Nanobody swaps against a bacterial thioesterase

The nanobody covers a mostly helical patch of a bacterial thioesterase, where hydrophobic side chains from helices, strands and loops lie among glutamates and other polar residues.

Target sequence: MPKITFELQVYPFDIDFIGHVNNSVYIQWMEIGRTKLLEAIGMPIQEIVQQGFAPVLVETNIVYKTPLYLGECVQVEMWISQLKNVSAIMQFCFYNQQRILAAQGWQKGLFVDKQTLRPRRLGSEERSLFLPYVHSSVDAQGTNLLISAP

Starting nanobody: QVQLVESGGGSVQAGGSLRLSCAASGNTSSIKSMGWFRQGPGKEREGVASIWTINGAAYYTDSVKGRFTISQDNAKNTIYLQMNSLKPEDTAMYFCAGRRILFGRFSDEKDYDYWGRGTQVTVSS

Predicted complex (target, then binder):
């Protein structure tokens, strides 16, 4: 079962004055993951927008476990833990170079019609593009990460 | 300026198999999904199967699930419909279609931009 995986480098502009990656930077990293997912399933954001729709977020949850520091390489894993007719819950794990879980979280997203701003229901055909990325959460120790997300 | 050309139609007895092909040519890079429609005698045209060109994910109408398989060969810009366990009610003119939109329905003809001329499939009892 594929996941979206990628690496990021920590740059000085990611660091707060305490020397840790700023908590808000993880939100930007999550957006990179969502962008890569949409590209992988053939729904790049610019084409979605050209067709009159937009991907939007309604919720974000992040738990910060271990700080990340300047110069580190961050390994990101992303997948879908719940796919409904209207929305999806996307899971994220951020690992440091030693494969220690530095942060984890989830986002709930959906598509809206740009003109009306109302949610766009995903049909069976659209959902079939996402299904390869839908699976159970597992952490670095093999523990099931099925959290009661909304 | 996309052309879709079907082939592989013909006559078979019930229980038999046929494989339809649809070759796409021209400016095909904008096509997001391709599929098959059919129109039987005295019936409205209906969607049969569709496939996402990016990853090959497929969708089928209920009456053909388990019997028909849609597939693609991206190197040849061609899709196929393998039709097994054919029944007389599968008798129809089969049309290849392509669409550019992401948020359409495989069964809605107005969502498709390109159409082939059709190939006849006849299943005798």
């Amino acid at each position: 079962m594929p996941k979206i995986t990628f690496e990021l480098q920590v740059y000085p502009f990611d660091i707060d004055f305490i020397g840790h990656v700023n908590n808000s930077v993880y939100i930007q990293w999550m957006e990179i993951g969502r962008t890569k997912l949409l590209e992988a399933i053939g729904m790049p954001i610019q084409e979605i927008v050209q067709q009159g729709f937009a991907p939007v977020l309604v919720e974000t949850n992040i738990v910060y476990k271990t700080p990340l520091y300047l110069g580190e390489c961050v390994q990101v894993e992303m997948w879908i833990s719940q796919l409904k007719n209207v929305s999806a819950i996307m899971q994220f794990c951020f690992y440091n170079q030693q494969r220690i879980l530095a942060a984890q979280g989830w986002q709930k997203g959906l598509f809206v019609d740009k003109q009306t701003l109302r949610p766009r229901r995903l049909g069976s055909e659209e959902r079939s593009l996402f299904l390869p990325y839908v699976h159970s959460s597992v952490d670095a120790q093999g523990t099931n990460l099925l959290i009661s997300a909304p | 300026q996309v052309q879709l050309v079907e082939s592989g139609g013909g006559s078979v007895q019930a229980g038999g198999s046929l494989r339809l092909s649809c070759a796409a040519s021209g400016n095909t890079s904008s096509i997001k999904s391709m599929g098959w429609f059919r129109q039987g005698p005295g019936k409205e045209r209906e969607g049969v199967a569709s496939i996402w060109t990016i990853n090959g994910a497929a969708y089928y109408t209920d009456s053909v699930k388990g019997r028909f398989t849609i597939s693609q060969d991206n190197a040849k810009n061609t899709i196929y419909l393998q039709m097994n366990s054919l029944k007389p009610e599968d008798t129809a003119m089969y049309f290849c279609a392509g669409r550019r939109i992401l948020f359409g329905r495989f069964s809605d003809e107005k969502d498709y931009d390109y159409w082939g001329r059709g190939t006849q499939v006849t299943v005798s009892s």

Every structure and binding outcome here is computed, and none has been measured. Each round compares a variant with the reference, the best design so far, and its swaps are kept only if it improves on that design. Target residues are always identified as such, and all others belong to the nanobody.

1. How does p.Arg99His alter the interaction with the target? The predicted interaction is diminished. Arg99, in CDR3, forms a salt bridge with target Glu125. Histidine is shorter and mostly neutral, so it probably cannot keep that pairing, although the variant cannot be placed reliably enough to tell.

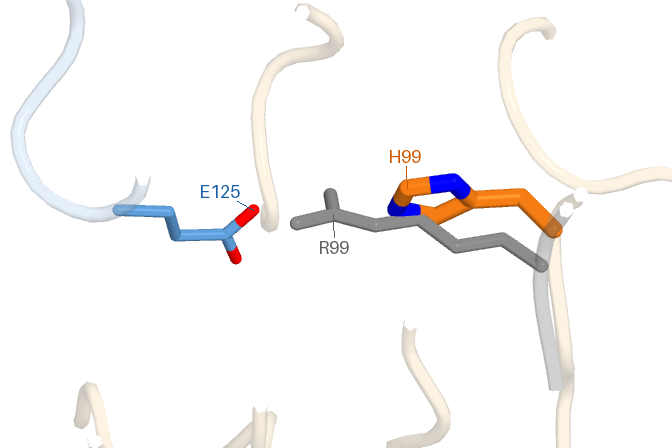
The p.Arg99His swap is shown with the old side chain in gray, the new one in orange and target Glu125 in blue. The close-ups each come from a single predicted structure, whose polar contacts are dashed; only those that persist from model to model count as bonds in the text.

2. Should p.Phe103Trp be considered a downgrade from the reference? Yes, a predicted downgrade. Phe103, in CDR3, nestles among target Met43, Ile48, Phe53, Phe111, Arg120 and Glu126, and its backbone hydrogen-bonds to target Arg120. Tryptophan's contacts are uncertain, but its larger ring may fit this mostly hydrophobic pocket poorly.

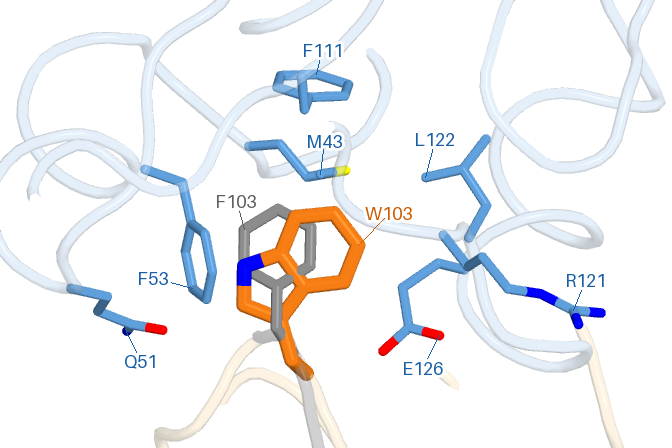
The p.Phe103Trp swap appears with target residues including Met43, Phe53 and Phe111.

3. Is binding lost with p.Tyr59Glu/p.Leu102Ile? Yes, predicted binding declines. Tyr59, in CDR2, rests against target Ser124 and Glu125, while Leu102, in CDR3, lies on target Met43 and Gln51. No dependable model of the new complex emerges. Either repulsion between glutamates or isoleucine's branching near the backbone could be responsible.

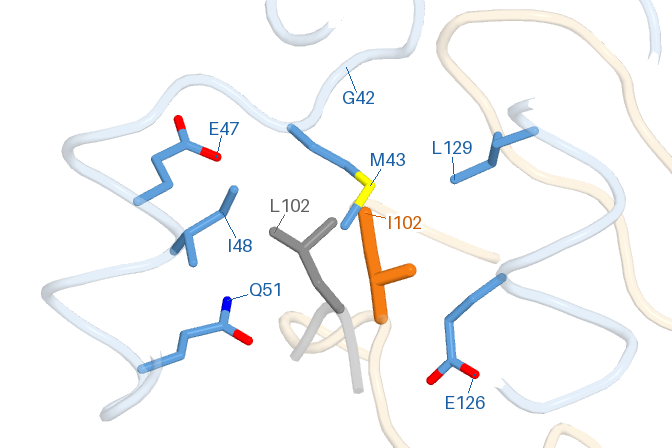
The p.Leu102Ile swap is overlaid on the earlier pose, near target Met43, Ile48 and Gln51.

4. What does p.Leu102Tyr do to the interaction? It is predicted to weaken it. Leu102 touches target Met43 and Gln51 and hydrogen-bonds to the latter through its backbone. The variant's placement is unsure, but a bulky ring with a polar tip may crowd a spot that suits leucine.

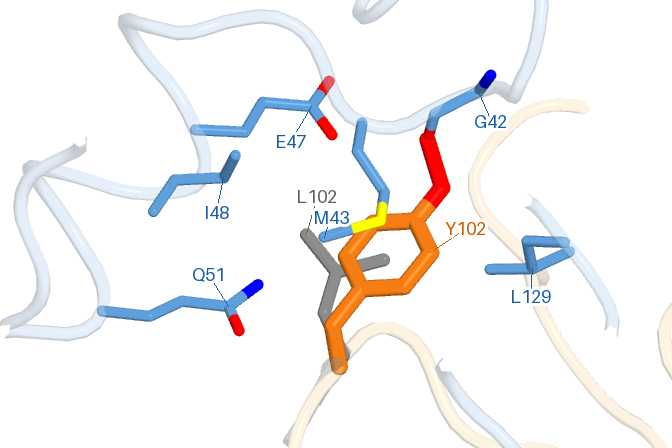
The p.Leu102Tyr swap is drawn with target Met43, Glu47, Ile48 and Gln51.

5. Is p.Ser50Arg/p.Phe103Thr a step down from the reference? Yes, a step down in the prediction. Ser50, in CDR2, hydrogen-bonds to target Glu125. Arginine could complement that charge but needs much more room, while small, polar threonine would probably underfill Phe103's pocket. The new contacts are unresolved, and neither swap can be blamed alone.

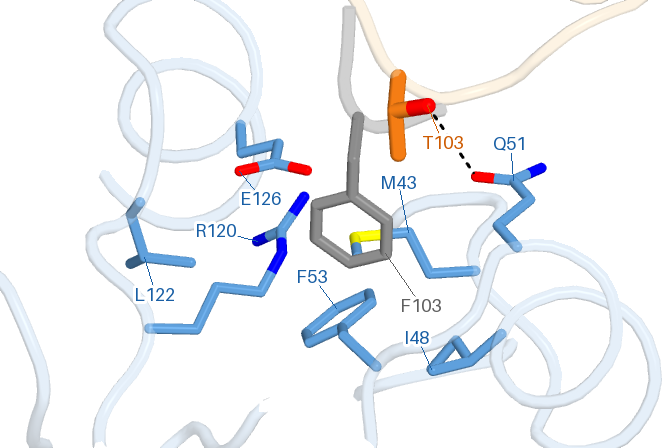
The p.Phe103Thr swap appears among target Met43, Ile48, Phe53 and Leu122.

6. Does binding suffer with p.Arg99Glu/p.Arg100His/p.Phe103Tyr? Yes, it is expected to decline. Glutamate replaces Arg99's attraction to target Glu125 with a like charge, and tyrosine brings a hydroxyl to the hydrophobic pocket. Arg100, in CDR3, bonds to target Gln51 through its backbone, which histidine could also do. With no trustworthy pose, these remain chemical inferences.

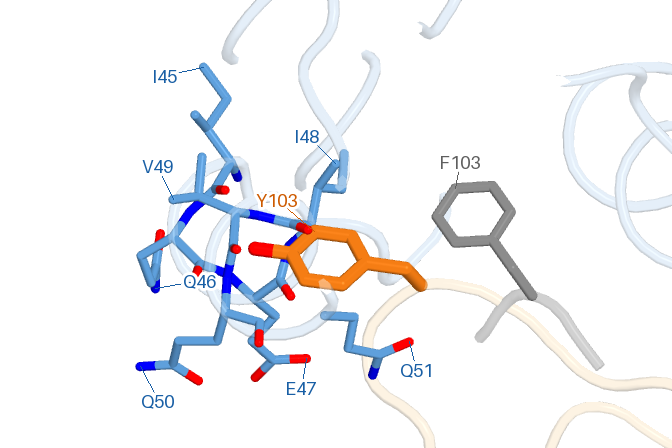
The p.Phe103Tyr swap is laid onto the earlier pose, with target Ile45 through Gln51.

7. How does p.Phe103Val/p.Arg105Ser/p.Phe106Leu change the interaction? The computed interaction is diminished. Within CDR3, Arg105 only grazes target Glu125, whereas Phe106 leans on it and adds a backbone hydrogen bond. Removing the rings at both 103 and 106 plausibly costs packing, though where the replacements settle is unclear.

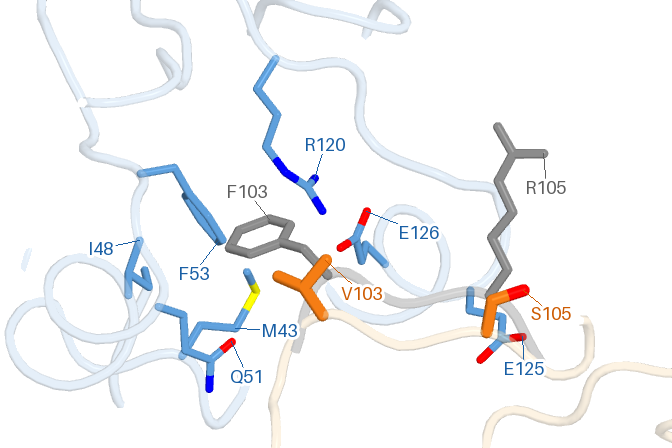
The p.Phe103Val/p.Arg105Ser swaps are shown with target Met43, Phe53, Glu125 and Glu126.

8. Does p.Trp52Leu/p.Asn55Arg/p.Phe103Trp count as a downgrade? Yes, it is modelled as one. In CDR2, Trp52 lies against target Glu125 and Leu129 and hydrogen-bonds to the target's Ser128 and Glu125 backbone, while Asn55 brushes target Leu129. The variant has no convincing placement, but leucine's side chain cannot hydrogen-bond, and p.Phe103Trp is already unfavorable alone in round 2.

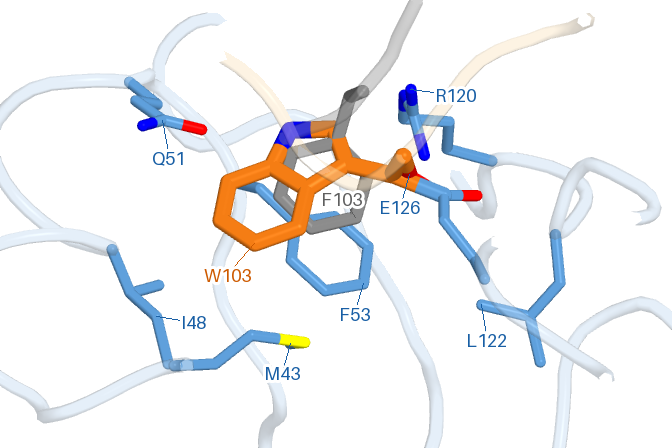
The p.Phe103Trp swap is drawn beside target Met43, Ile48, Phe53 and Arg120.

9. Is binding lost with p.Tyr59Lys/p.Arg99Tyr? Yes, computed binding falls. Both original residues contact target Glu125. Lysine offers a positive charge near that acid as tyrosine removes one, so the charge may not be transferable between these positions. The modelled complex is too uncertain to confirm this.

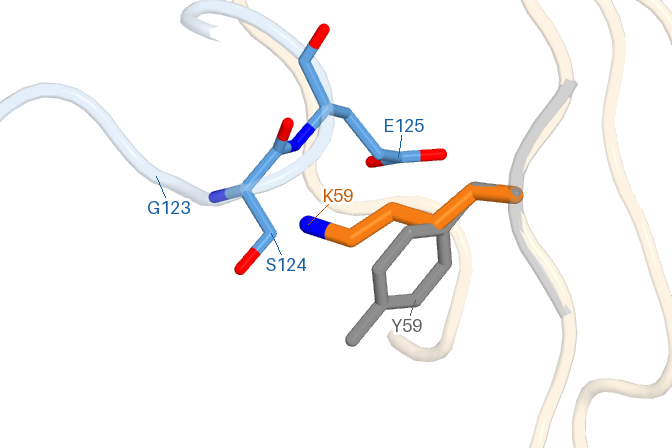
The p.Tyr59Lys swap is superimposed on the earlier pose, beside target Gly123, Ser124 and Glu125.

10. What effect does p.Trp52Met/p.Gly104Glu have on the interaction? The predicted interaction weakens. Methionine lacks the broad ring that Trp52 lays against target Glu125 and Leu129. Gly104, in CDR3, skims target Arg120, Glu125 and Glu126, where a glutamate could bring crowding and repulsion. Either might matter, as the new contacts cannot be established.

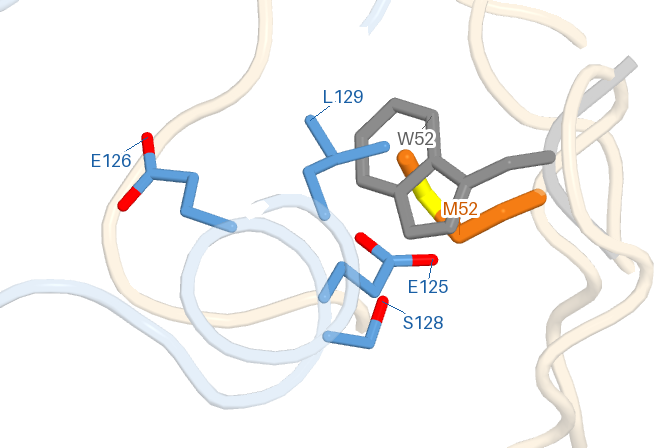
The p.Trp52Met swap appears with target Glu125, Glu126, Ser128 and Leu129.

11. Should p.Tyr59Trp/p.Arg100Gln/p.Ile101Met be considered a downgrade? No, it is a predicted upgrade and becomes the reference. Trp59 has no stable contact to replace tyrosine's with target Ser124 and Glu125. Gln100 keeps the backbone bond to target Gln51, which CDR3 residue 101 still only grazes.
Elsewhere, Leu102 gains packing against target Glu47 and Ile48, and the Gly104 backbone bonds to target Glu126. Ser50, Ile54 and Ala57 lose their contacts with target Glu125, Gly42 and Ser128, respectively. The benefit may come from CDR3 reseating, but no single swap can be credited.

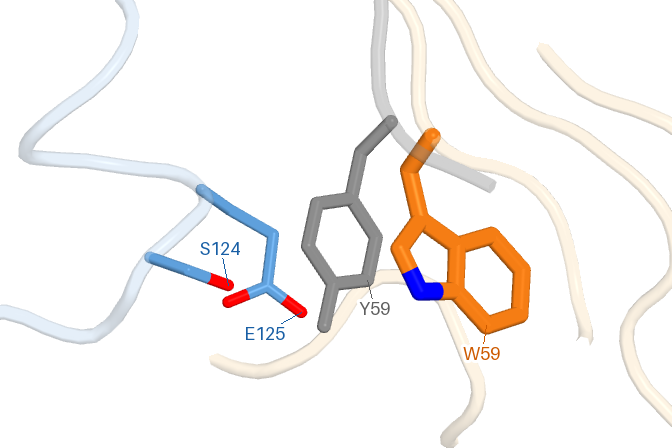
The p.Tyr59Trp swap is shown with target Ser124 and Glu125.

12. Does binding drop with p.Leu102Val/p.Phe103Leu/p.Phe106Asn? Yes, predicted binding drops sharply. In the reference, Leu102 and Phe103 together cover target Met43, Ile48, Phe53 and nearby residues, while Phe106 rests on target Glu125. All three side chains shrink, which probably strips away central packing, though no reliable pose shows it.

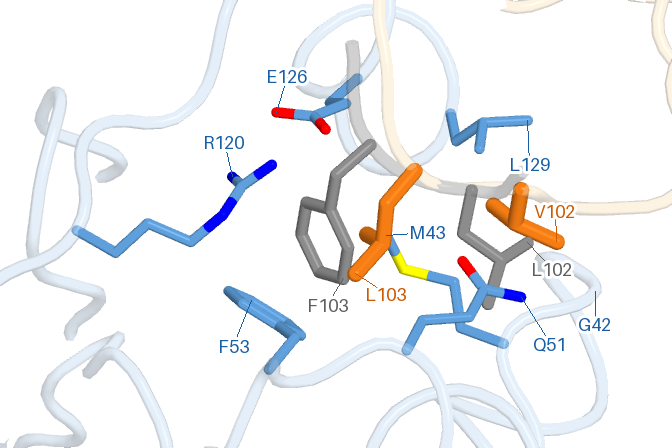
The p.Leu102Val/p.Phe103Leu swaps appear with target Met43, Gln51, Phe53 and Arg120.

13. How does p.Met101Ile alter the interaction? The predicted interaction is enhanced, and this reversion joins Trp59 and Gln100 in the reference. Either side chain merely brushes target Gln51, so local contacts do not explain the gain. Arg99 picks up the salt bridge to target Glu125 seen at the start, while the contacts that Leu102 and Gly104 gain in round 11 disappear. Isoleucine may act through the shape of the loop.

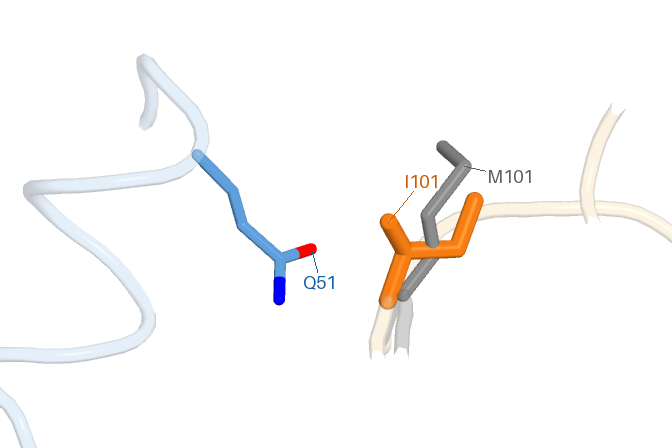
The p.Met101Ile swap is drawn beside target Gln51.

14. Is p.Asn55Gln/p.Arg99Val/p.Phe103Tyr a downgrade from the reference? Yes, a large predicted downgrade. Asn55 now hydrogen-bonds to the backbone of target Ser128, and the longer glutamine may overshoot. Valine cannot form Arg99's salt bridge, and tyrosine again adds a hydroxyl at the pocket. The variant's binding mode is unresolved, and these possible costs cannot be separated.

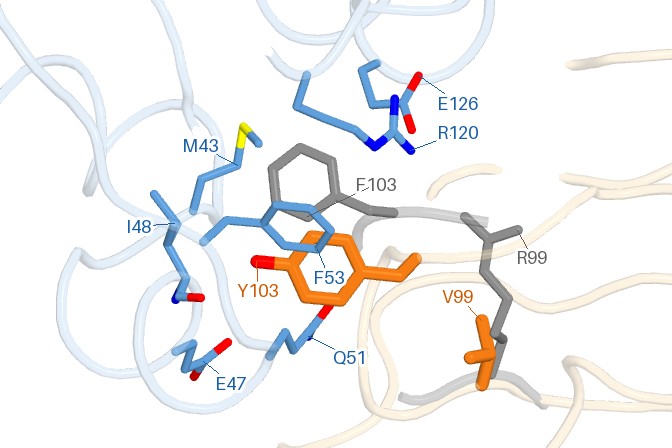
The p.Arg99Val/p.Phe103Tyr swaps are overlaid on the earlier pose, with target Met43, Phe53 and Glu126.

15. Is binding lost with p.Ile54Val/p.Asp111Asn? No, predicted binding rises greatly, and both swaps are kept. In CDR2, Ile54 touches target Ile41, whereas the smaller Val54 also meets target Gly42. CDR3 residue 111 has no lasting target contact before or after. Leu102 regains target Glu47 and Ile48, and Gln100 gains a backbone bond to target Gln51, while Arg99 loses its salt bridge. Valine may allow closer seating, or removing a negative charge may help against this acidic patch, but neither swap is tested alone.

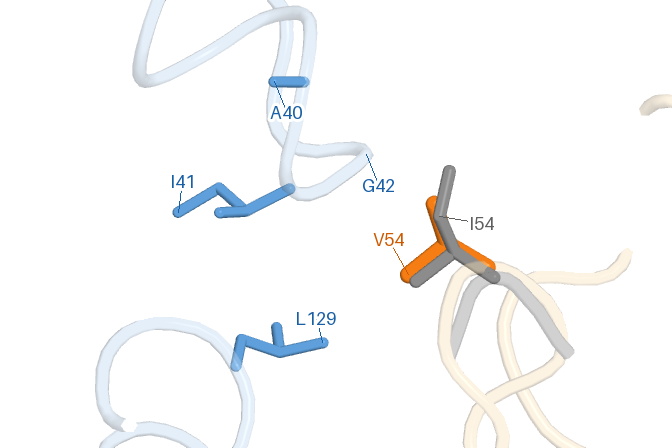
The p.Ile54Val swap is shown with target Ala40, Ile41, Gly42 and Leu129.

The best design is that of round 15, which carries p.Ile54Val/p.Tyr59Trp/p.Arg100Gln/p.Asp111Asn. Its interface is modelled with confidence, and it is predicted to bind far better than the starting nanobody.

Final nanobody: QVQLVESGGGSVQAGGSLRLSCAASGNTSSIKSMGWFRQGPGKEREGVASIWTVNGAAWYTDSVKGRFTISQDNAKNTIYLQMNSLKPEDTAMYFCAGRQILFGRFSDEKNYDYWGRGTQVTVSS

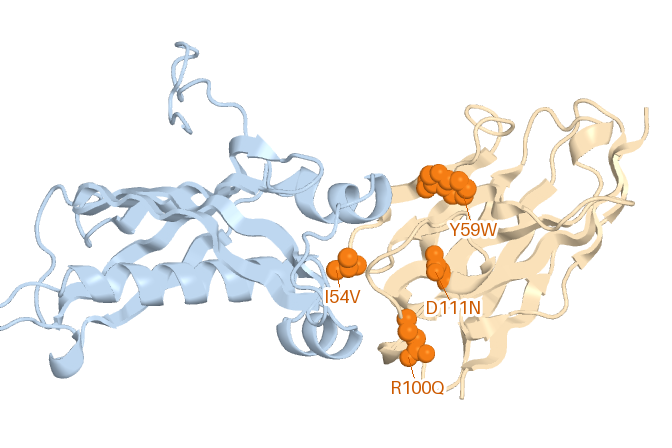
The whole final complex shows the target in pale blue and the nanobody in pale orange, with side chains that differ from the start as orange spheres.

Against this target, the predictions favor a hydrophobic center in CDR3: leucine at 102 against target Met43 and Ile48, and phenylalanine at 103 among target Met43, Phe53, Phe111 and Leu122. Around it, they favor keeping Trp52 and Phe106 against target Glu125, a compact hydrophobic residue at 54 by target Ile41, and Asn55 bonded to target Ser128, although these are only varied alongside other positions. Lys32 in CDR1, never swapped, pairs with target Glu47, and the CDR3 backbone bonds to target Gln51, Glu125 and Glu126.

The predictions disfavor larger rings at 102 or 103, and every combination that shrinks those residues or adds a glutamate near target Glu125 also fares worse. Arginine remains preferred at 99, but the final model lacks its salt bridge, so that bond is unlikely to be the whole reason. Isoleucine is favored over methionine at 101. The predicted gains come from adjusting the edges of the interface while leaving its central side chains intact.